# A nanobody against the tail of a DUF1499 protein

A proline sits between two leucines at the C-terminus of a DUF1499 domain-containing protein from Aquisalinus. This tail, the preceding helix and nearby loops form the site for a nanobody binder. A structure prediction model supplies every structure and effect described here, so nothing is measured.

Target sequence: MIDFLTFTRPSRPNNYLACTEEHCPKAGCDLPAPVFDVPLAQLVEAWEALIAEQPRLEETARSSDGWQREYVQRTRFLHLPDTITVRFVAGEEGGLPATRVLLHSQARYGYYDFGVNKQRVLGWLADLERRLPLK

Starting nanobody, numbered sequentially: QVQLVESGGGLVQAEGSLRLSCLVSGDIPSGATLGWYRQAPGKQREFVARIHDNHPPRYADSVRGRFTISKDNSKKTLYLQMGSLQPEDTAVYYCRLRRMLGYWGQGTQVTVSS

Computed backbone of the complex, before any changes:
Amino acid sequence: MIDFLTFTRPSRPNNYLACTEEHCPKAGCDLPAPVFDVPLAQLVEAWEALIAEQPRLEETARSSDGWQREYVQRTRFLHLPDTITVRFVAGEEGGLPATRVLLHSQARYGYYDFGVNKQRVLGWLADLERRLPLK
Amino acid sequence: QVQLVESGGGLVQAEGSLRLSCLVSGDIPSGATLGWYRQAPGKQREFVARIHDNHPPRYADSVRGRFTISKDNSKKTLYLQMGSLQPEDTAVYYCRLRRMLGYWGQGTQVTVSS
């Protein structure tokens, strides 16, 4: 799995990253990571429900603490693998939950992804926002 | 682009009530988190209340039991019913709409006299 603190992104237009400067200091971010007004366990539960709805998706790795996970999703027609990495980050603001989702999606092969990784990140985060309140 | 316009502020005596409104320019997006924040002079903006279709409303401790957040999607309006007002509730009140992008209103002044 990638290490969000140290990884760098390829210059190819075939990936998309929702993160923060603190958590991804070397990769840059395409989108600010959303912050949810729920405890970490509730965020993970909503994520698992979302993931269960996705076609052609397999979990391929999980960190020992369980808060970082890697998936492969294959495209519908050409079956090309995209690697997706999520990290859930606990936090609090004023004694209330402030939990973050770091999300990276990248095509394994090819130079162009035709917006697939951007569309996946934006679509999956939008689905989480329908399930959970934002901070 | 989404615009938010607060109204209903004003001067009220302690123990009085006010109802704030926030008109959204366009449909309220499904799954949006809407909220009220306030900023008293010389203080940082603080959370007051938020509403989301799939979760109970949340309130800051200082207003729980006195304030009620609600919305009317057909009127494209977020509300804050404020009761038992005290001088420490004096602030500019802002509404906020959150999806991936966040939007703020311009604010409405609430002044509570003792």
């Amino acid at each position: 799995m990638i290490d969000f603190l140290t990884f760098t992104r390829p210059s190819r237009p075939n990936n998309y990253l929702a993160c923060t400067e603190e958590h991804c200091p070397k990769a840059g971010c395409d989108l600010p990571a959303p912050v949810f007004d729920v405890p970490l366990a509730q965020l993970v539960e909503a994520w698992e429900a979302l993931i269960a709805e996705q076609p052609r998706l397999e979990e391929t790795a999980r960190s020992s603490d369980g808060w970082q996970r890697e998936y492969v999703q294959r495209t519908r027609f050409l079956h090309l693998p995209d690697t997706i990495t999520v990290r859930f980050v606990a936090g609090e603001e004023g004694g209330l939950p402030a939990t973050r989702v770091l999300l990276h999606s990248q095509a394994r092969y090819g130079y162009y992804d035709f917006g697939v990784n951007k569309q996946r990140v934006l679509g999956w985060l939008a689905d989480l926002e329908r399930r959970l309140p934002l901070k | 682009q989404v615009q938010l316009v607060e109204s209903g502020g004003g001067l009220v005596q302690a123990e009085g009530s006010l109802r704030l409104s926030c008109l959204v320019s366009g449909d309220i997006p499904s799954g949006a988190t809407l909220g009220w924040y306030r900023q008293a002079p010389g203080k940082q903006r603080e959370f007051v209340a938020r509403i989301h279709d799939n979760h109970p409303p949340r309130y800051a401790d200082s207003v729980r039991g006195r304030f009620t957040i609600s919305k009317d999607n057909s009127k494209k309006t977020l509300y804050l019913q404020m009761g038992s007002l005290q001088p420490e509730d004096t602030a500019v009140y802002y509404c906020r709409l959150r999806r991936m992008l966040g939007y703020w209103g311009q604010g409405t002044q609430v002044t509570v006299s003792s």

Each trial modifies the parent sequence, the best design so far. Substitutions always refer to the nanobody.

## The tail and neighboring loops

Trial 1 combines T33I in CDR1 with R58H in CDR2. T33 lies against target P133 and L134, hydrogen bonding to the L134 backbone, while R58 touches target L96 and forms a salt bridge with D37. Predicted affinity decreases sharply, and no reliable pose emerges. Isoleucine lacks a hydroxyl and histidine is mostly neutral, so either polar contact may suffer.

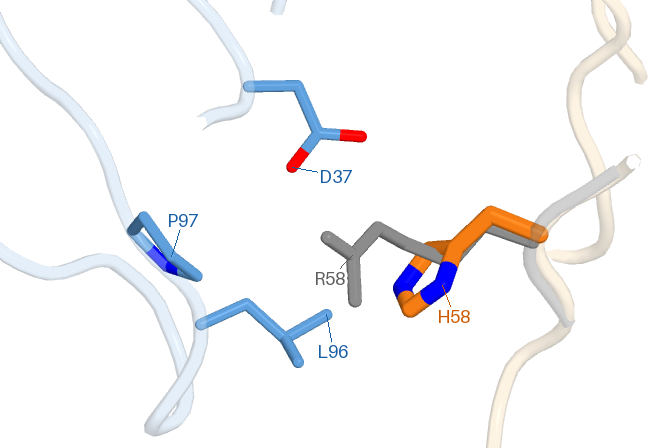
R58H near target D37, L96 and P97, overlaid on the parent's pose, with the old side chain gray, the new orange and the target blue. Each close-up shows one of several predicted models, with close polar atoms joined by dashes; only those that persist from model to model count as bonds in the text.

Trial 2 pairs T33W with R98Y in CDR3. Both original residues touch target L134, and R98 hydrogen bonds to the K135 backbone. The pair is predicted to be very damaging, leaving the binding mode uncertain. Large rings may crowd the tail.

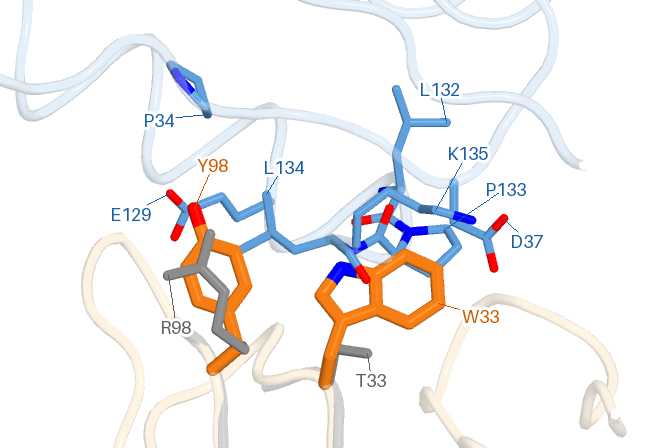
T33W and R98Y overlaid on the parent's pose near target P133, L134 and K135.

## The C-terminal helix

Trial 3 introduces N54L in CDR2 and R99F in CDR3. N54 hydrogen bonds to the target's R130 backbone. R99 bonds to the target's A126 backbone and pairs with E129, but sits near the like-charged R130. The modelled interaction gets much stronger, and this becomes the parent sequence. L54 only grazes target R130 and R131, whereas F99 rests on A126, E129 and R130. Nanobody M100 gains packing on target L122 and A126 while losing it on E129. Replacing repulsion with nonpolar contact plausibly outweighs the lost salt bridge, though neither substitution is tested alone.

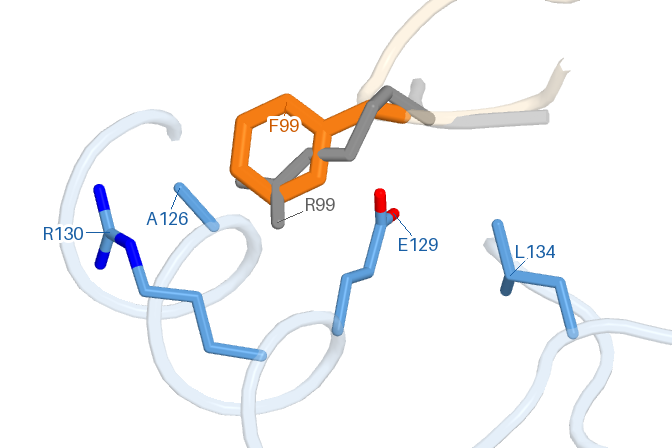
R99F beside target A126, E129 and R130.

## Where the helix meets the tail

Trial 4 makes R50K and H52A in CDR2. Both original residues touch target P133; R50 also pairs with D37, while H52 contacts L132 and hydrogen bonds to the E129 and L132 backbone. The modelled interface deteriorates badly, with no dependable pose. Alanine probably cannot replace histidine's packing or bonding, although lysine may contribute.

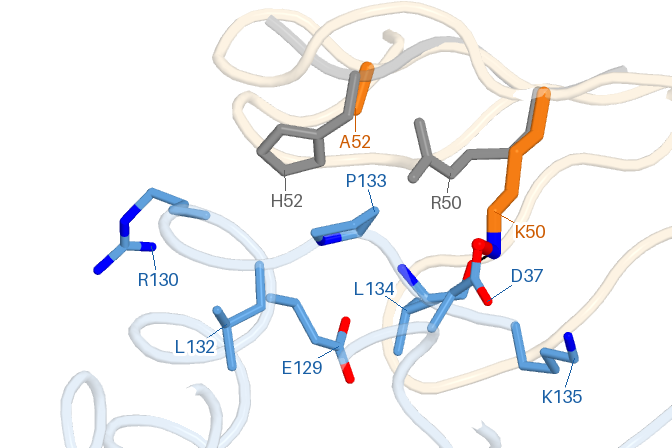
R50K and H52A near target D37, E129, L132 and P133.

Trial 5 tries H52N and R58K, altering the histidine on target L132 and P133 and the arginine on D37 and L96. This is predicted to destabilize the complex severely, and the model cannot place the nanobody confidently. Both replacements remain polar, so shape or reach may matter.

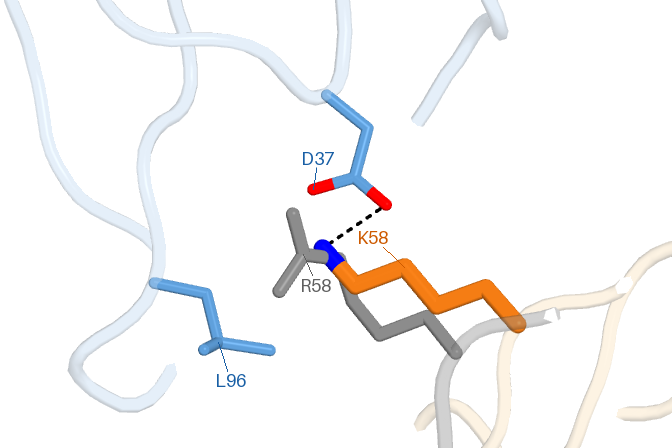
R58K with target D37 and L96.

Trial 6 couples G31L in CDR1 with F99Y. G31 brushes target E129 and R130, where F99 also packs. A large decrease in predicted affinity follows, without a trustworthy pose. Leucine may not fit in glycine's place, or tyrosine's hydroxyl may be poorly accommodated.

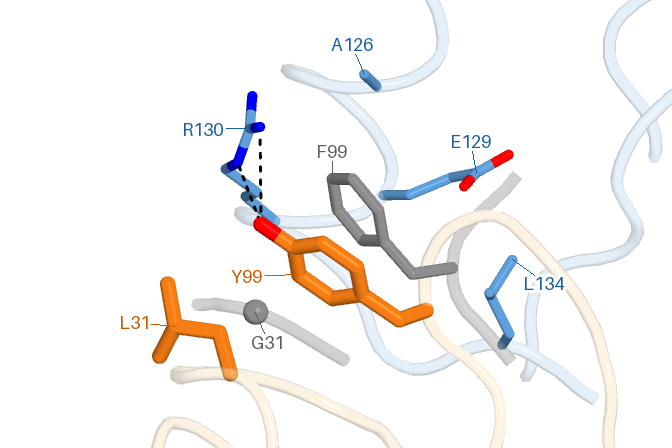
G31L and F99Y near target A126, E129 and R130.

In trial 7, H55Y in CDR2 accompanies F99T. H55 bonds to the target's R131 backbone and leans on L132 and P133, while F99 covers the helix. The modelled interaction gets far weaker, and its geometry is unresolved. Tyrosine could disrupt the backbone bond, and threonine offers less packing surface.

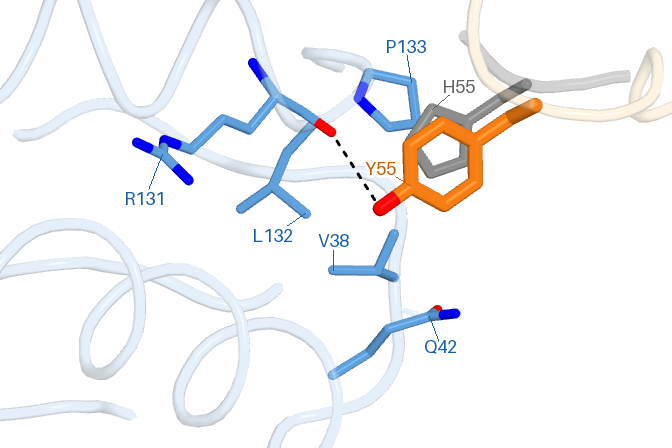
H55Y near target Q42, R131, L132 and P133.

Trial 8 combines H52F, at the histidine bonded to the target's backbone, with L54N, reverting the leucine that skims R130 and R131. The combination is predicted to be highly damaging. F52 packs on target R131, L132 and P133 without hydrogen bonds, and N54 makes no lasting contact. Nanobody H55 loses its hold on those same residues, although framework F47 reaches target L96. A ring alone seems insufficient at position 52, with the caveat that position 54 also changes.

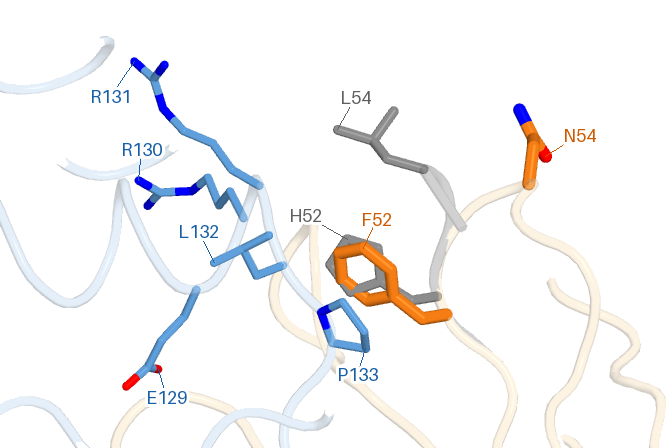
H52F and L54N beside target E129 through P133.

## Along the tail and across to the loops

Trial 9 brings T33G and F99S, replacing residues that contact target L134 and the helix, respectively. The modelled interface deteriorates greatly, and no convincing pose remains. Both substitutions remove packing surface, a likely cost.

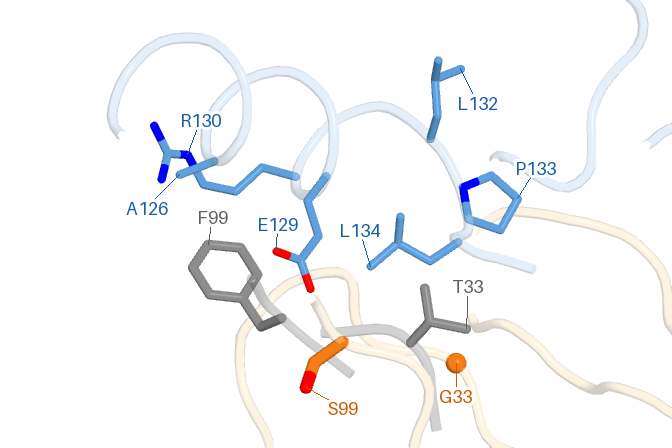
T33G and F99S near target A126, E129, R130 and L134.

Trial 10 joins R50K with R96S at the base of CDR3. R50 contacts target D37 and P133, whereas R96 hardly reaches K135. Predicted affinity decreases, though less drastically. K50 keeps the salt bridge and bonds to the L134 backbone but no longer packs on P133. S96 makes no stable contact, and nanobody T33 loses its packing on target L134. A looser grip on the tail may explain the decline. Since K50 permits a pose here, H52A looks the likelier problem in trial 4.

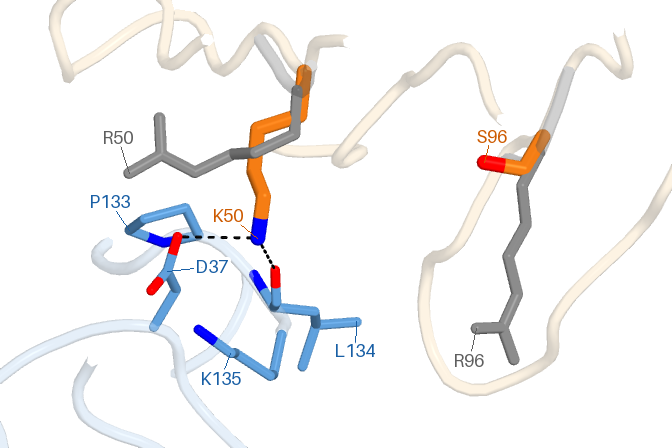
R50K and R96S with target D37, P133, L134 and K135.

Trial 11 makes R50Y and F99D, changing the partner of target D37 and the ring on A126, E129 and R130. The pair is predicted to destabilize the complex greatly, and placement is unreliable. Tyrosine cannot form the salt bridge, and aspartate may repel E129.

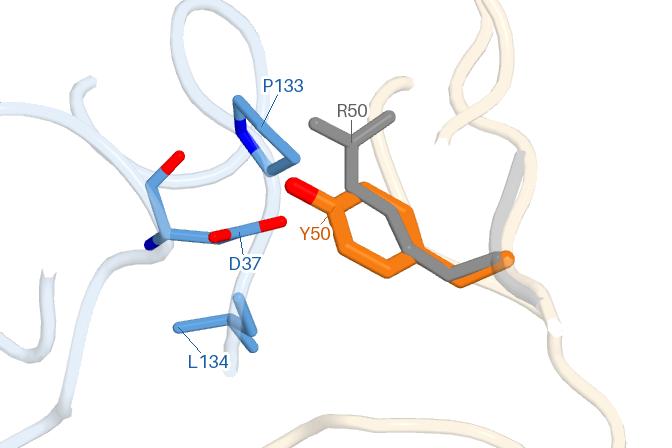
R50Y overlaid on the parent's pose near target D37, P133 and L134.

Trial 12 pairs R58K with R98N. R58 contacts target D37 and L96, while R98 touches L134 and bonds to the K135 backbone. The modelled interface clearly improves, and both substitutions enter the parent sequence. K58 and N98 preserve those contacts. Meanwhile, nanobody T33 regains packing on target P133, F47 meets L96, and R96 bonds to the K135 backbone. Smaller side chains may let their neighbors settle closer, though the credit cannot be divided. This also points toward H52N as the problem in trial 5.

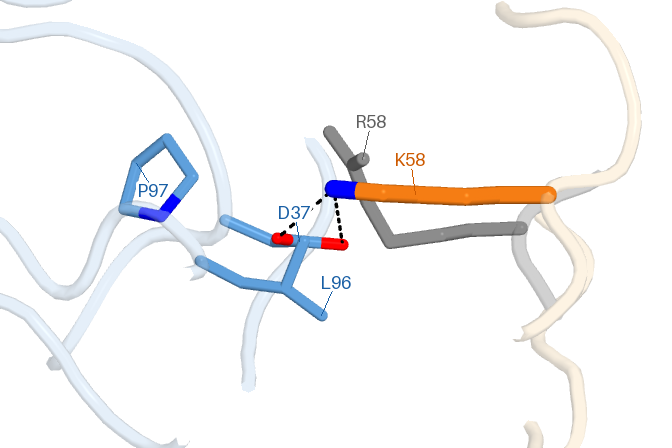
R58K beside target D37, L96 and P97.

## The helix face under the CDR loops

Trial 13 introduces S30T and G31D in CDR1. Both original residues lightly touch target R130, and G31 also grazes E129. The modelled interaction gets much weaker, with no credible pose. Such faint contacts explain little, though the loop may need glycine's flexibility.

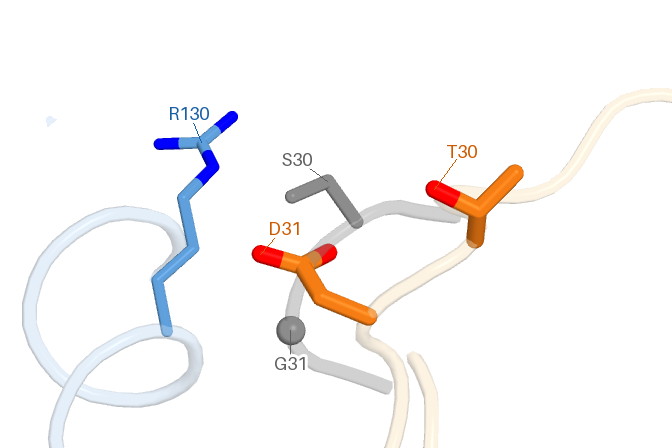
S30T and G31D overlaid on the parent's pose near target R130.

Trial 14 combines G31A, at that same glycine, with M100P in CDR3. M100 packs against target L122, L125 and A126, and its backbone hydrogen bonds to E129. Predicted affinity decreases steeply, and the pose is uncertain. Proline lacks both a backbone NH and methionine's reach, although losing glycine could also matter.

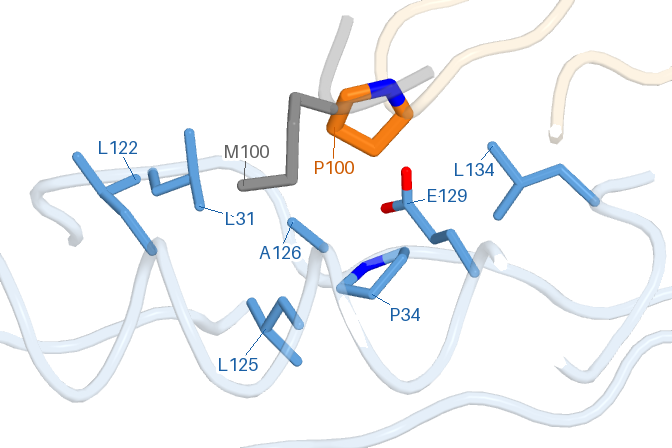
M100P near target L122, L125, A126 and E129.

Trial 15 makes L54W and F99Q. L54 sits at the edge of target R130 and R131, and F99 lies on the helix. These substitutions are predicted to be severely damaging, with no secure placement. Glutamine may pack less well than phenylalanine, or tryptophan may be too bulky.

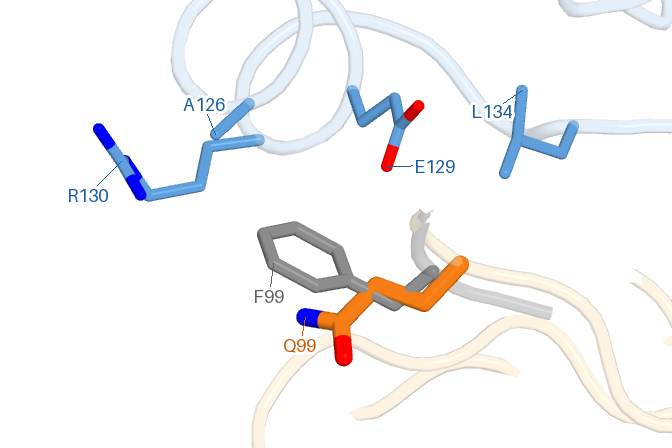
F99Q with target A126, E129 and R130.

## What the target wants

The best design comes from trial 12. It carries N54L, R58K, R98N and R99F, and its confidently modelled interface is far better than the starting one.

Final sequence: QVQLVESGGGLVQAEGSLRLSCLVSGDIPSGATLGWYRQAPGKQREFVARIHDLHPPKYADSVRGRFTISKDNSKKTLYLQMGSLQPEDTAVYYCRLNFMLGYWGQGTQVTVSS

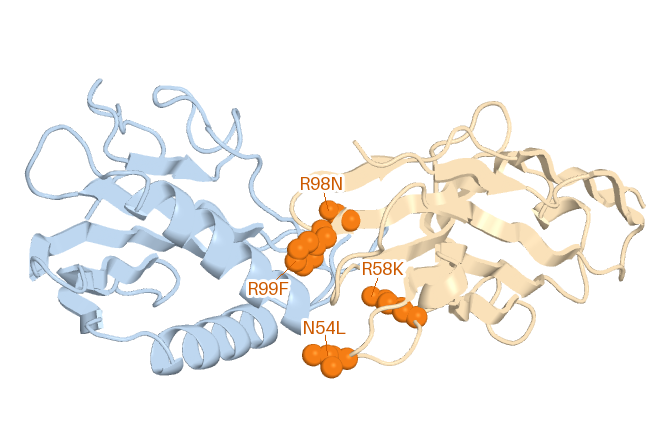
The final complex, with the target pale blue, the nanobody pale orange and the changed side chains as orange spheres.

The predictions favor side chains that combine packing with hydrogen bonds to the target's exposed backbone. Nanobody H52 and H55 do this where the helix ends, resting on L132 and P133, while T33, R96 and N98 do it along the tail. Target D37 appears to want positive partners, supplied by R50 and K58, with nanobody F47 and K58 covering target L96. On the helix, the predictions favor nonpolar F99 and M100, with the M100 backbone free to bond to target E129.

They argue against replacing the histidines or G31, removing positive charge near target D37, changing the small polar T33, or trading F99 for a polar residue. Because every trial changes two positions, these preferences remain inferences.